# Nanobody variants against a steroid delta-isomerase

The starting design was a 122-residue nanobody modelled against a steroid delta-isomerase from Mycobacteriales. Its CDR3 lay on a hydrophobic patch, while CDR2 and part of the framework rested against neighbouring helices.

Target sequence: MPSAEEIKKIVESYVDLVANGTPEQVADLYAADATVEDPIGADIRNTRESLIEFYGVIAAMDKVTSELHWSKIAGDTAVFEFTLITEAGGSAFKITPVDIMVFDNDGKIKTMRAVWSAEDLQTL

Starting nanobody: QVQLQESGGGLVQPGGSLRLSCAASGFTDDPNVMSWVRQAPGEGREWVSYISGRGTEKYYARSVKGRFTIARDNVKNTLYLLMDSLKSDDTAVYYCARLLTLDWLLGGSWHWGQGTQVTVSS

The binder's Leu99, Trp104 and Trp110 gathered around target Val57, and its Leu102 and Leu105 reached target Phe93, Ile95 and Trp116. Numbering is sequential along each chain, not an antibody scheme. All structures and binding outcomes here were computed rather than measured. Each variant was compared with the reference, meaning the best design up to that point.

## Threonine 101 to leucine

Thr101 in CDR3 had no steady contact with the target. Leucine, compared with the starting reference, was predicted to enhance affinity, and it was kept. Leu101 packed against target Met61, probably extending the hydrophobic interface, although nearby contacts also rearranged.

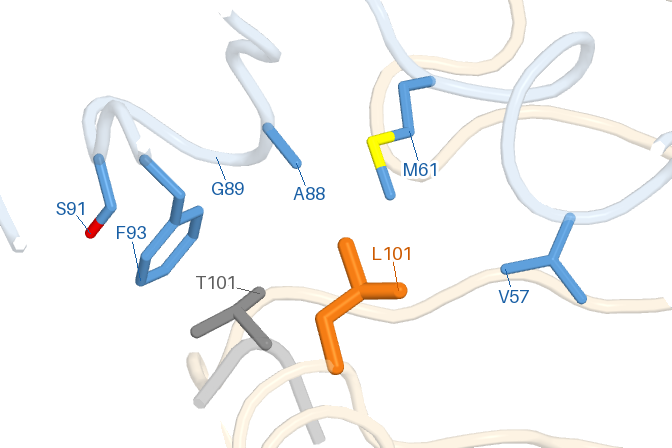
Threonine 101 to leucine near target Met61, Ala88 and Phe93, with the old side chain gray, the new one orange and target residues blue. Only one of the repeated predictions is pictured each time, with dashes for its possible hydrogen bonds; some don't hold up in repeat predictions, and the text doesn't count them.

## Tryptophan 104 to phenylalanine

In the reference, Trp104 of CDR3 sat against target Phe54, Val57, Ile58 and Met61. Swapping in phenylalanine was expected to leave a much weaker binder. No reliable pose emerged, which suggests that the smaller ring could not fill the space the indole had occupied.

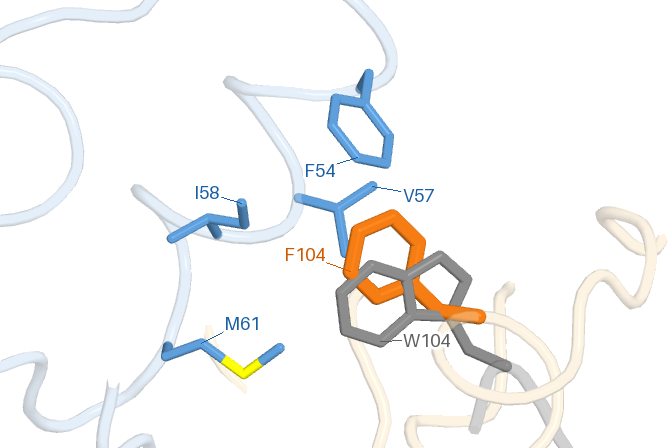
Tryptophan 104 to phenylalanine beside target Phe54, Val57, Ile58 and Met61.

## Tryptophan 110 to leucine

Trp110 in CDR3 hydrogen-bonded to target Glu53 and leaned on target Val57. With leucine introduced, predicted binding weakened sharply. The nanobody could not be placed with confidence, perhaps because leucine offers neither the broad ring nor its NH donor.

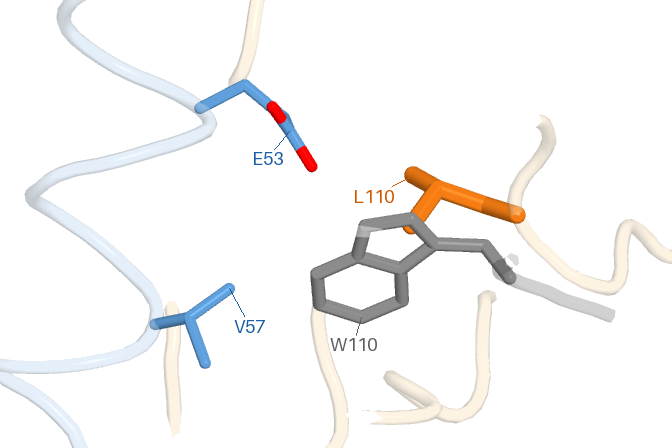
Tryptophan 110 to leucine, overlaid on the reference pose, with target Glu53 and Val57.

## Tryptophan 104 to isoleucine

This edit put a branched aliphatic group where Trp104 met target Phe54, Val57, Ile58 and Met61. Against the reference, it was predicted to reduce affinity greatly. The pose was uncertain, as with phenylalanine, so hydrophobicity without tryptophan's size and shape seemed insufficient.

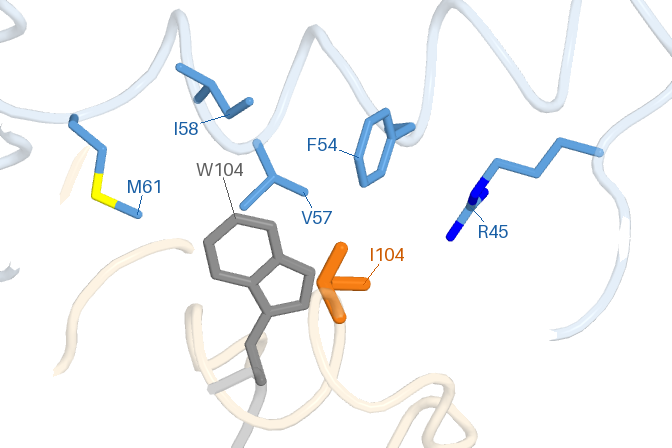
Tryptophan 104 to isoleucine among target Phe54, Val57, Ile58 and Met61.

## Arginine 54 to asparagine

Arg54 in CDR2 packed against target Asp62 and formed a salt bridge with it. Swapping in asparagine left an about equally good binder in the prediction, and the reference stayed. Asn54 only grazed the aspartate, implying that the salt bridge had contributed little overall.

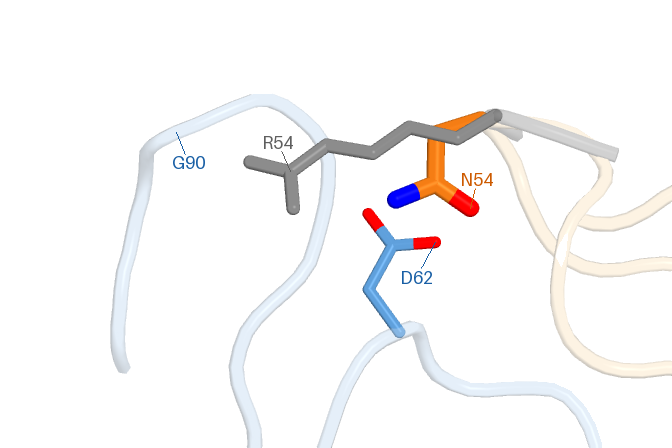
Arginine 54 to asparagine near target Asp62 and Gly90.

## Arginine 54 to threonine and leucine 105 to phenylalanine

Arg54 was still paired with target Asp62, while Leu105 in CDR3 now touched target Phe93 and Leu121. With both edits introduced, computed binding improved, and both were carried forward. Thr54 hydrogen-bonded to target Asp62, and Phe105 kept leucine's partners while adding target Met61. Either the short polar group or the larger ring may have helped, since neither edit was tried alone.

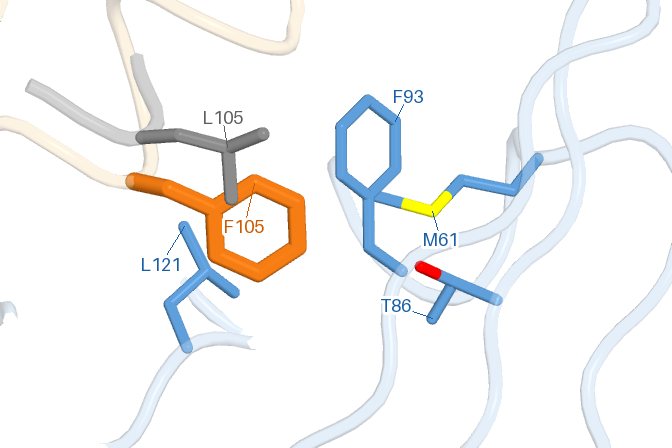
Leucine 105 to phenylalanine with target Met61, Thr86, Phe93 and Leu121.

## Glutamate 57 to tyrosine

Glu57 in CDR2 lay against target Met61 and Asp62. Relative to the reference, tyrosine was predicted to reduce affinity substantially. Tyr57 touched target Asp62 and hydrogen-bonded to its backbone, but no longer met Met61. Farther away, binder Arg45 lost target Glu49, and binder Arg62 lost its salt bridge to target Glu24. The bulky ring may have disturbed how the framework sat.

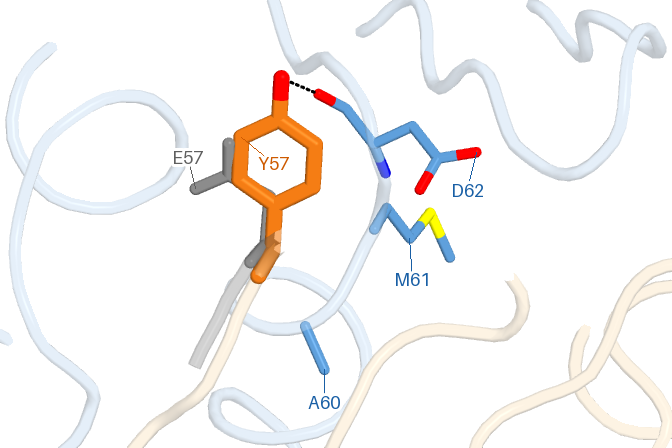
Glutamate 57 to tyrosine beside target Ala60, Met61 and Asp62.

## Tyrosine 50 to leucine

Tyr50 in CDR2 covered target Gly56 and Ala60 and hydrogen-bonded to the backbone of target Ile52. Putting in leucine was expected to leave a comparable binder, and it was not adopted. The pose shifted, with Leu50 on target Gly56 and Val57. Framework contacts with target Glu49 disappeared, but new ones, including binder Trp47 on target Ile52, may have compensated.

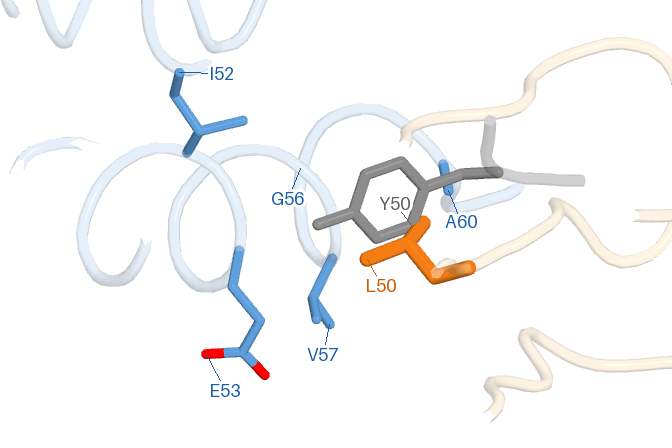
Tyrosine 50 to leucine with target Ile52, Gly56, Val57 and Ala60.

## Glycine 53 to lysine

Gly53 in CDR2 had no consistent partner on the target. When lysine was introduced, modelled binding weakened. Lys53 reached target Gly89, and its neighbours gained packing on target Asp62, so the contacts do not explain the decline.

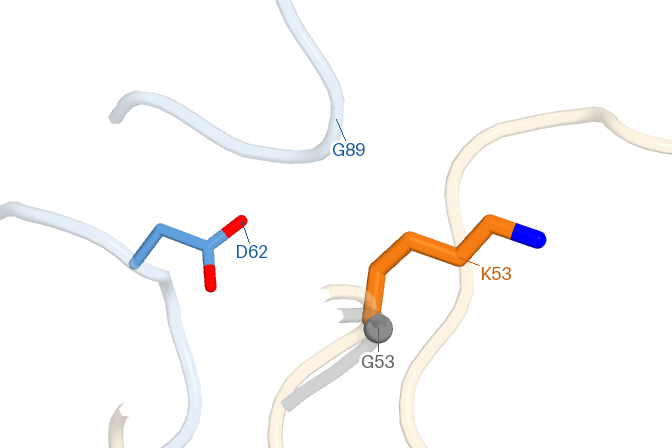
Glycine 53 to lysine near target Asp62 and Gly89.

## Tyrosine 59 to arginine

Tyr59 in CDR2 rested on target Thr22 and Pro23 and hydrogen-bonded to target Glu24. Arginine was predicted to bring affinity far below that of the reference. Arg59 instead touched target Ala59 and bonded to its backbone, while binder Arg45 and Trp47 lost target Glu49. The tyrosine probably helped seat this side of the interface.

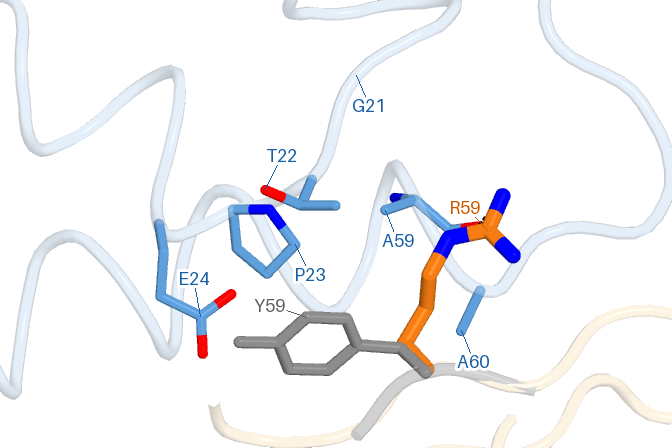
Tyrosine 59 to arginine with target Thr22, Pro23, Glu24 and Ala59.

## Phenylalanine 105 to valine

The binder's Phe105 contacted target Met61, Phe93 and Leu121. Swapping in valine left a far weaker predicted binder. No dependable pose was found, plausibly because valine was too short to span this patch.

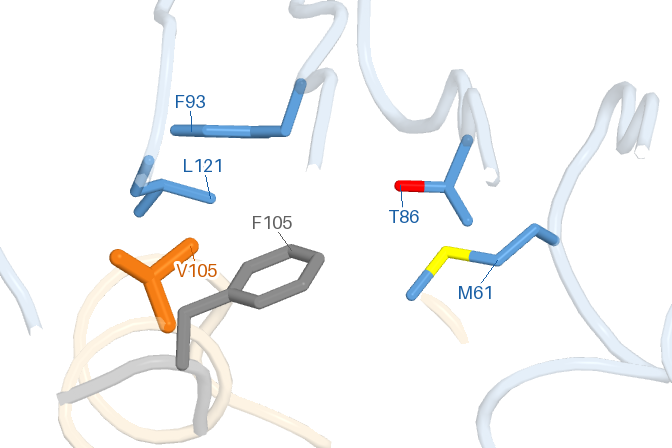
Phenylalanine 105 to valine beside target Met61, Thr86, Phe93 and Leu121.

## Valine 33 to threonine and serine 52 to tryptophan

Val33 in CDR1 touched target Ala60, and Ser52 in CDR2 hydrogen-bonded to target Asp62. With the pair introduced, computed binding fell steeply. The complex could not be modelled confidently. Crowding by tryptophan or a hydroxyl at a nonpolar contact could be responsible, but the effects were not separated.

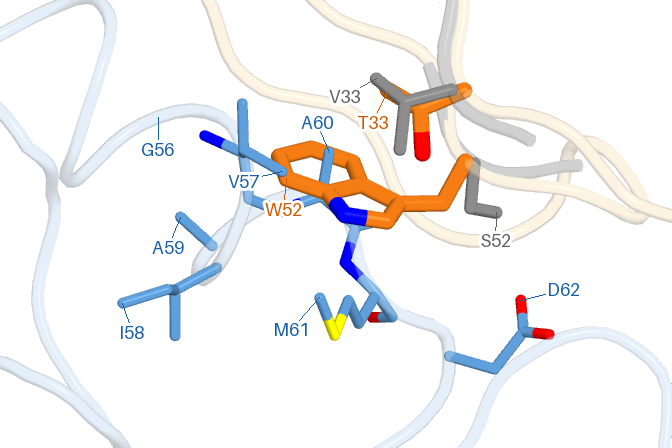
Valine 33 to threonine and serine 52 to tryptophan, overlaid on the reference pose, near target Ala60, Met61 and Asp62.

## Leucine 101 to valine

The binder's Leu101 rested on target Met61. Valine, compared with the reference, was predicted to enhance affinity greatly, and it was kept. Val101 met target Met61, Ala88 and Phe93. Binder Trp104 left target Met61 but gained a hydrogen bond to the backbone of target Phe54, and binder Phe105 reached target Ile95. Valine has threonine's compact shape without its hydroxyl, which may have let the loop settle better than either earlier residue did.

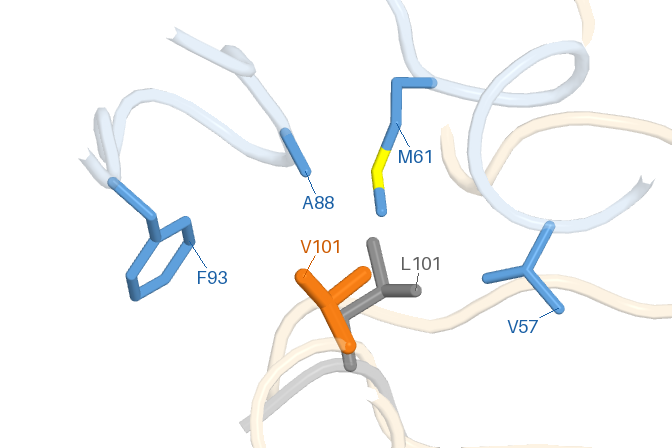
Leucine 101 to valine among target Val57, Met61, Ala88 and Phe93.

## Phenylalanine 105 to tryptophan

Phe105 now lay against target Phe93, Ile95, Trp116 and Leu121. Swapping in tryptophan was expected to leave a similarly good binder, so phenylalanine stayed. Trp105 added target Thr86, but binder Trp104 lost its bond to the target backbone and binder Leu106 lost target Ala118. The gains and losses apparently cancelled.

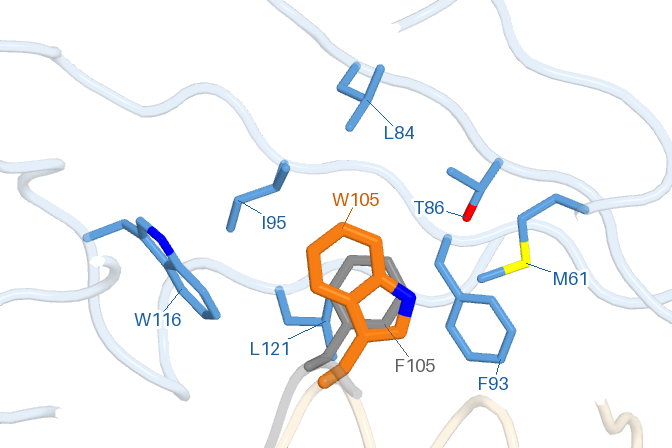
Phenylalanine 105 to tryptophan with target Thr86, Phe93, Ile95, Trp116 and Leu121.

## Glycine 53 to histidine

In this reference, Gly53 just brushed target Asp62. With histidine introduced, predicted binding improved, and the edit was retained. His53 packed against target Gly89, binder Ser52 gained packing on target Met61 and Asp62, and the backbone of binder Thr54 bonded to that aspartate. A compact, mostly neutral ring may suit this spot better than flexible, charged lysine, although lysine was tried in an earlier reference.

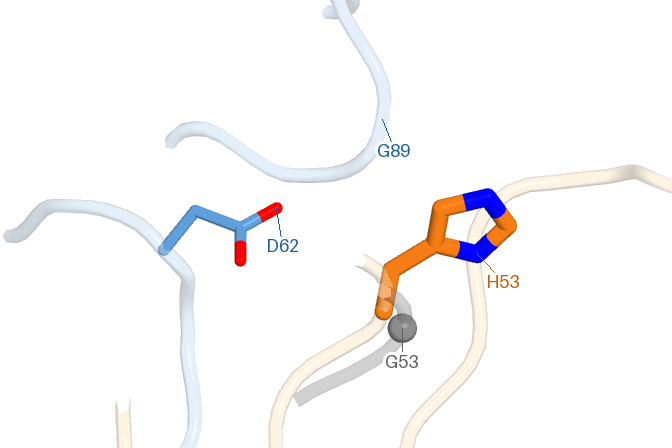
Glycine 53 to histidine near target Asp62 and Gly89.

## Glutamate 57 to arginine and phenylalanine 105 to tyrosine

Glu57 touched target Met61 and Asp62, and Phe105 touched target Phe93, Ile95, Trp116 and Leu121. Together, the edits were predicted to roughly preserve the reference's affinity, and neither was kept. Both new residues held those contacts and added hydrogen bonds, Arg57 to the backbone of target Ala59 and Tyr105 to target Thr86. The bonds may only have repaid the cost of shedding water, or one edit may have offset the other.

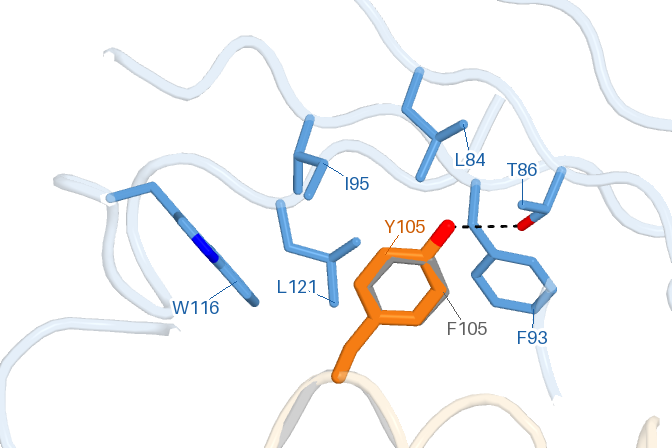
Phenylalanine 105 to tyrosine beside target Thr86, Phe93, Ile95, Trp116 and Leu121.

## The final design and what this target wants

The best design overall carried glycine 53 to histidine, arginine 54 to threonine, threonine 101 to valine and leucine 105 to phenylalanine. It had a confidently modelled interface and was predicted to bind far better than the start.

Final nanobody: QVQLQESGGGLVQPGGSLRLSCAASGFTDDPNVMSWVRQAPGEGREWVSYISHTGTEKYYARSVKGRFTIARDNVKNTLYLLMDSLKSDDTAVYYCARLLVLDWFLGGSWHWGQGTQVTVSS

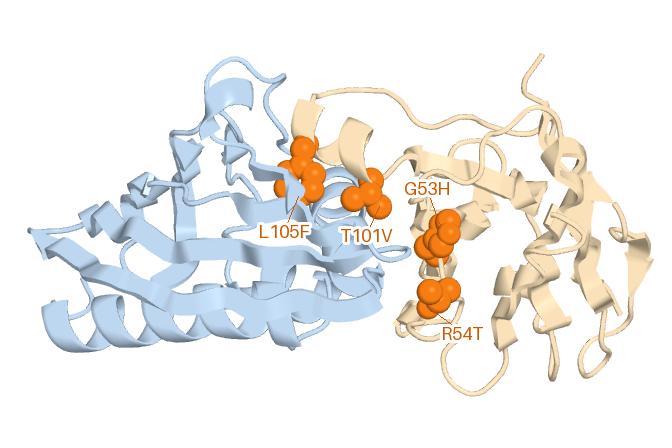
The whole final complex, with the target pale blue, the binder pale orange and side chains that differ from the start as orange spheres.

The predictions favor a hydrophobic CDR3 anchored by Trp104 and Trp110 around target Val57, each combining broad packing with a hydrogen bond. They prefer compact, nonpolar valine at binder position 101 and accept any of phenylalanine, tryptophan or, in a paired edit, tyrosine at 105, facing target Phe93.

In CDR2 they favor histidine at 53 and tyrosine at 59, with small polar residues at 52 and 54 fitting beside target Asp62. Position 50 tolerated leucine. The framework took part too, with binder Arg45 and Trp47 on target Glu49 and binder Arg62 paired with target Glu24 and Asp28.

The predictions argue against shrinking either anchoring tryptophan, and against valine at 105, lysine at 53, tyrosine at 57, arginine at 59, or threonine at 33 combined with tryptophan at 52. Extra contacts alone did not reliably improve predicted binding, so an edit is best judged by how the whole interface settles around it.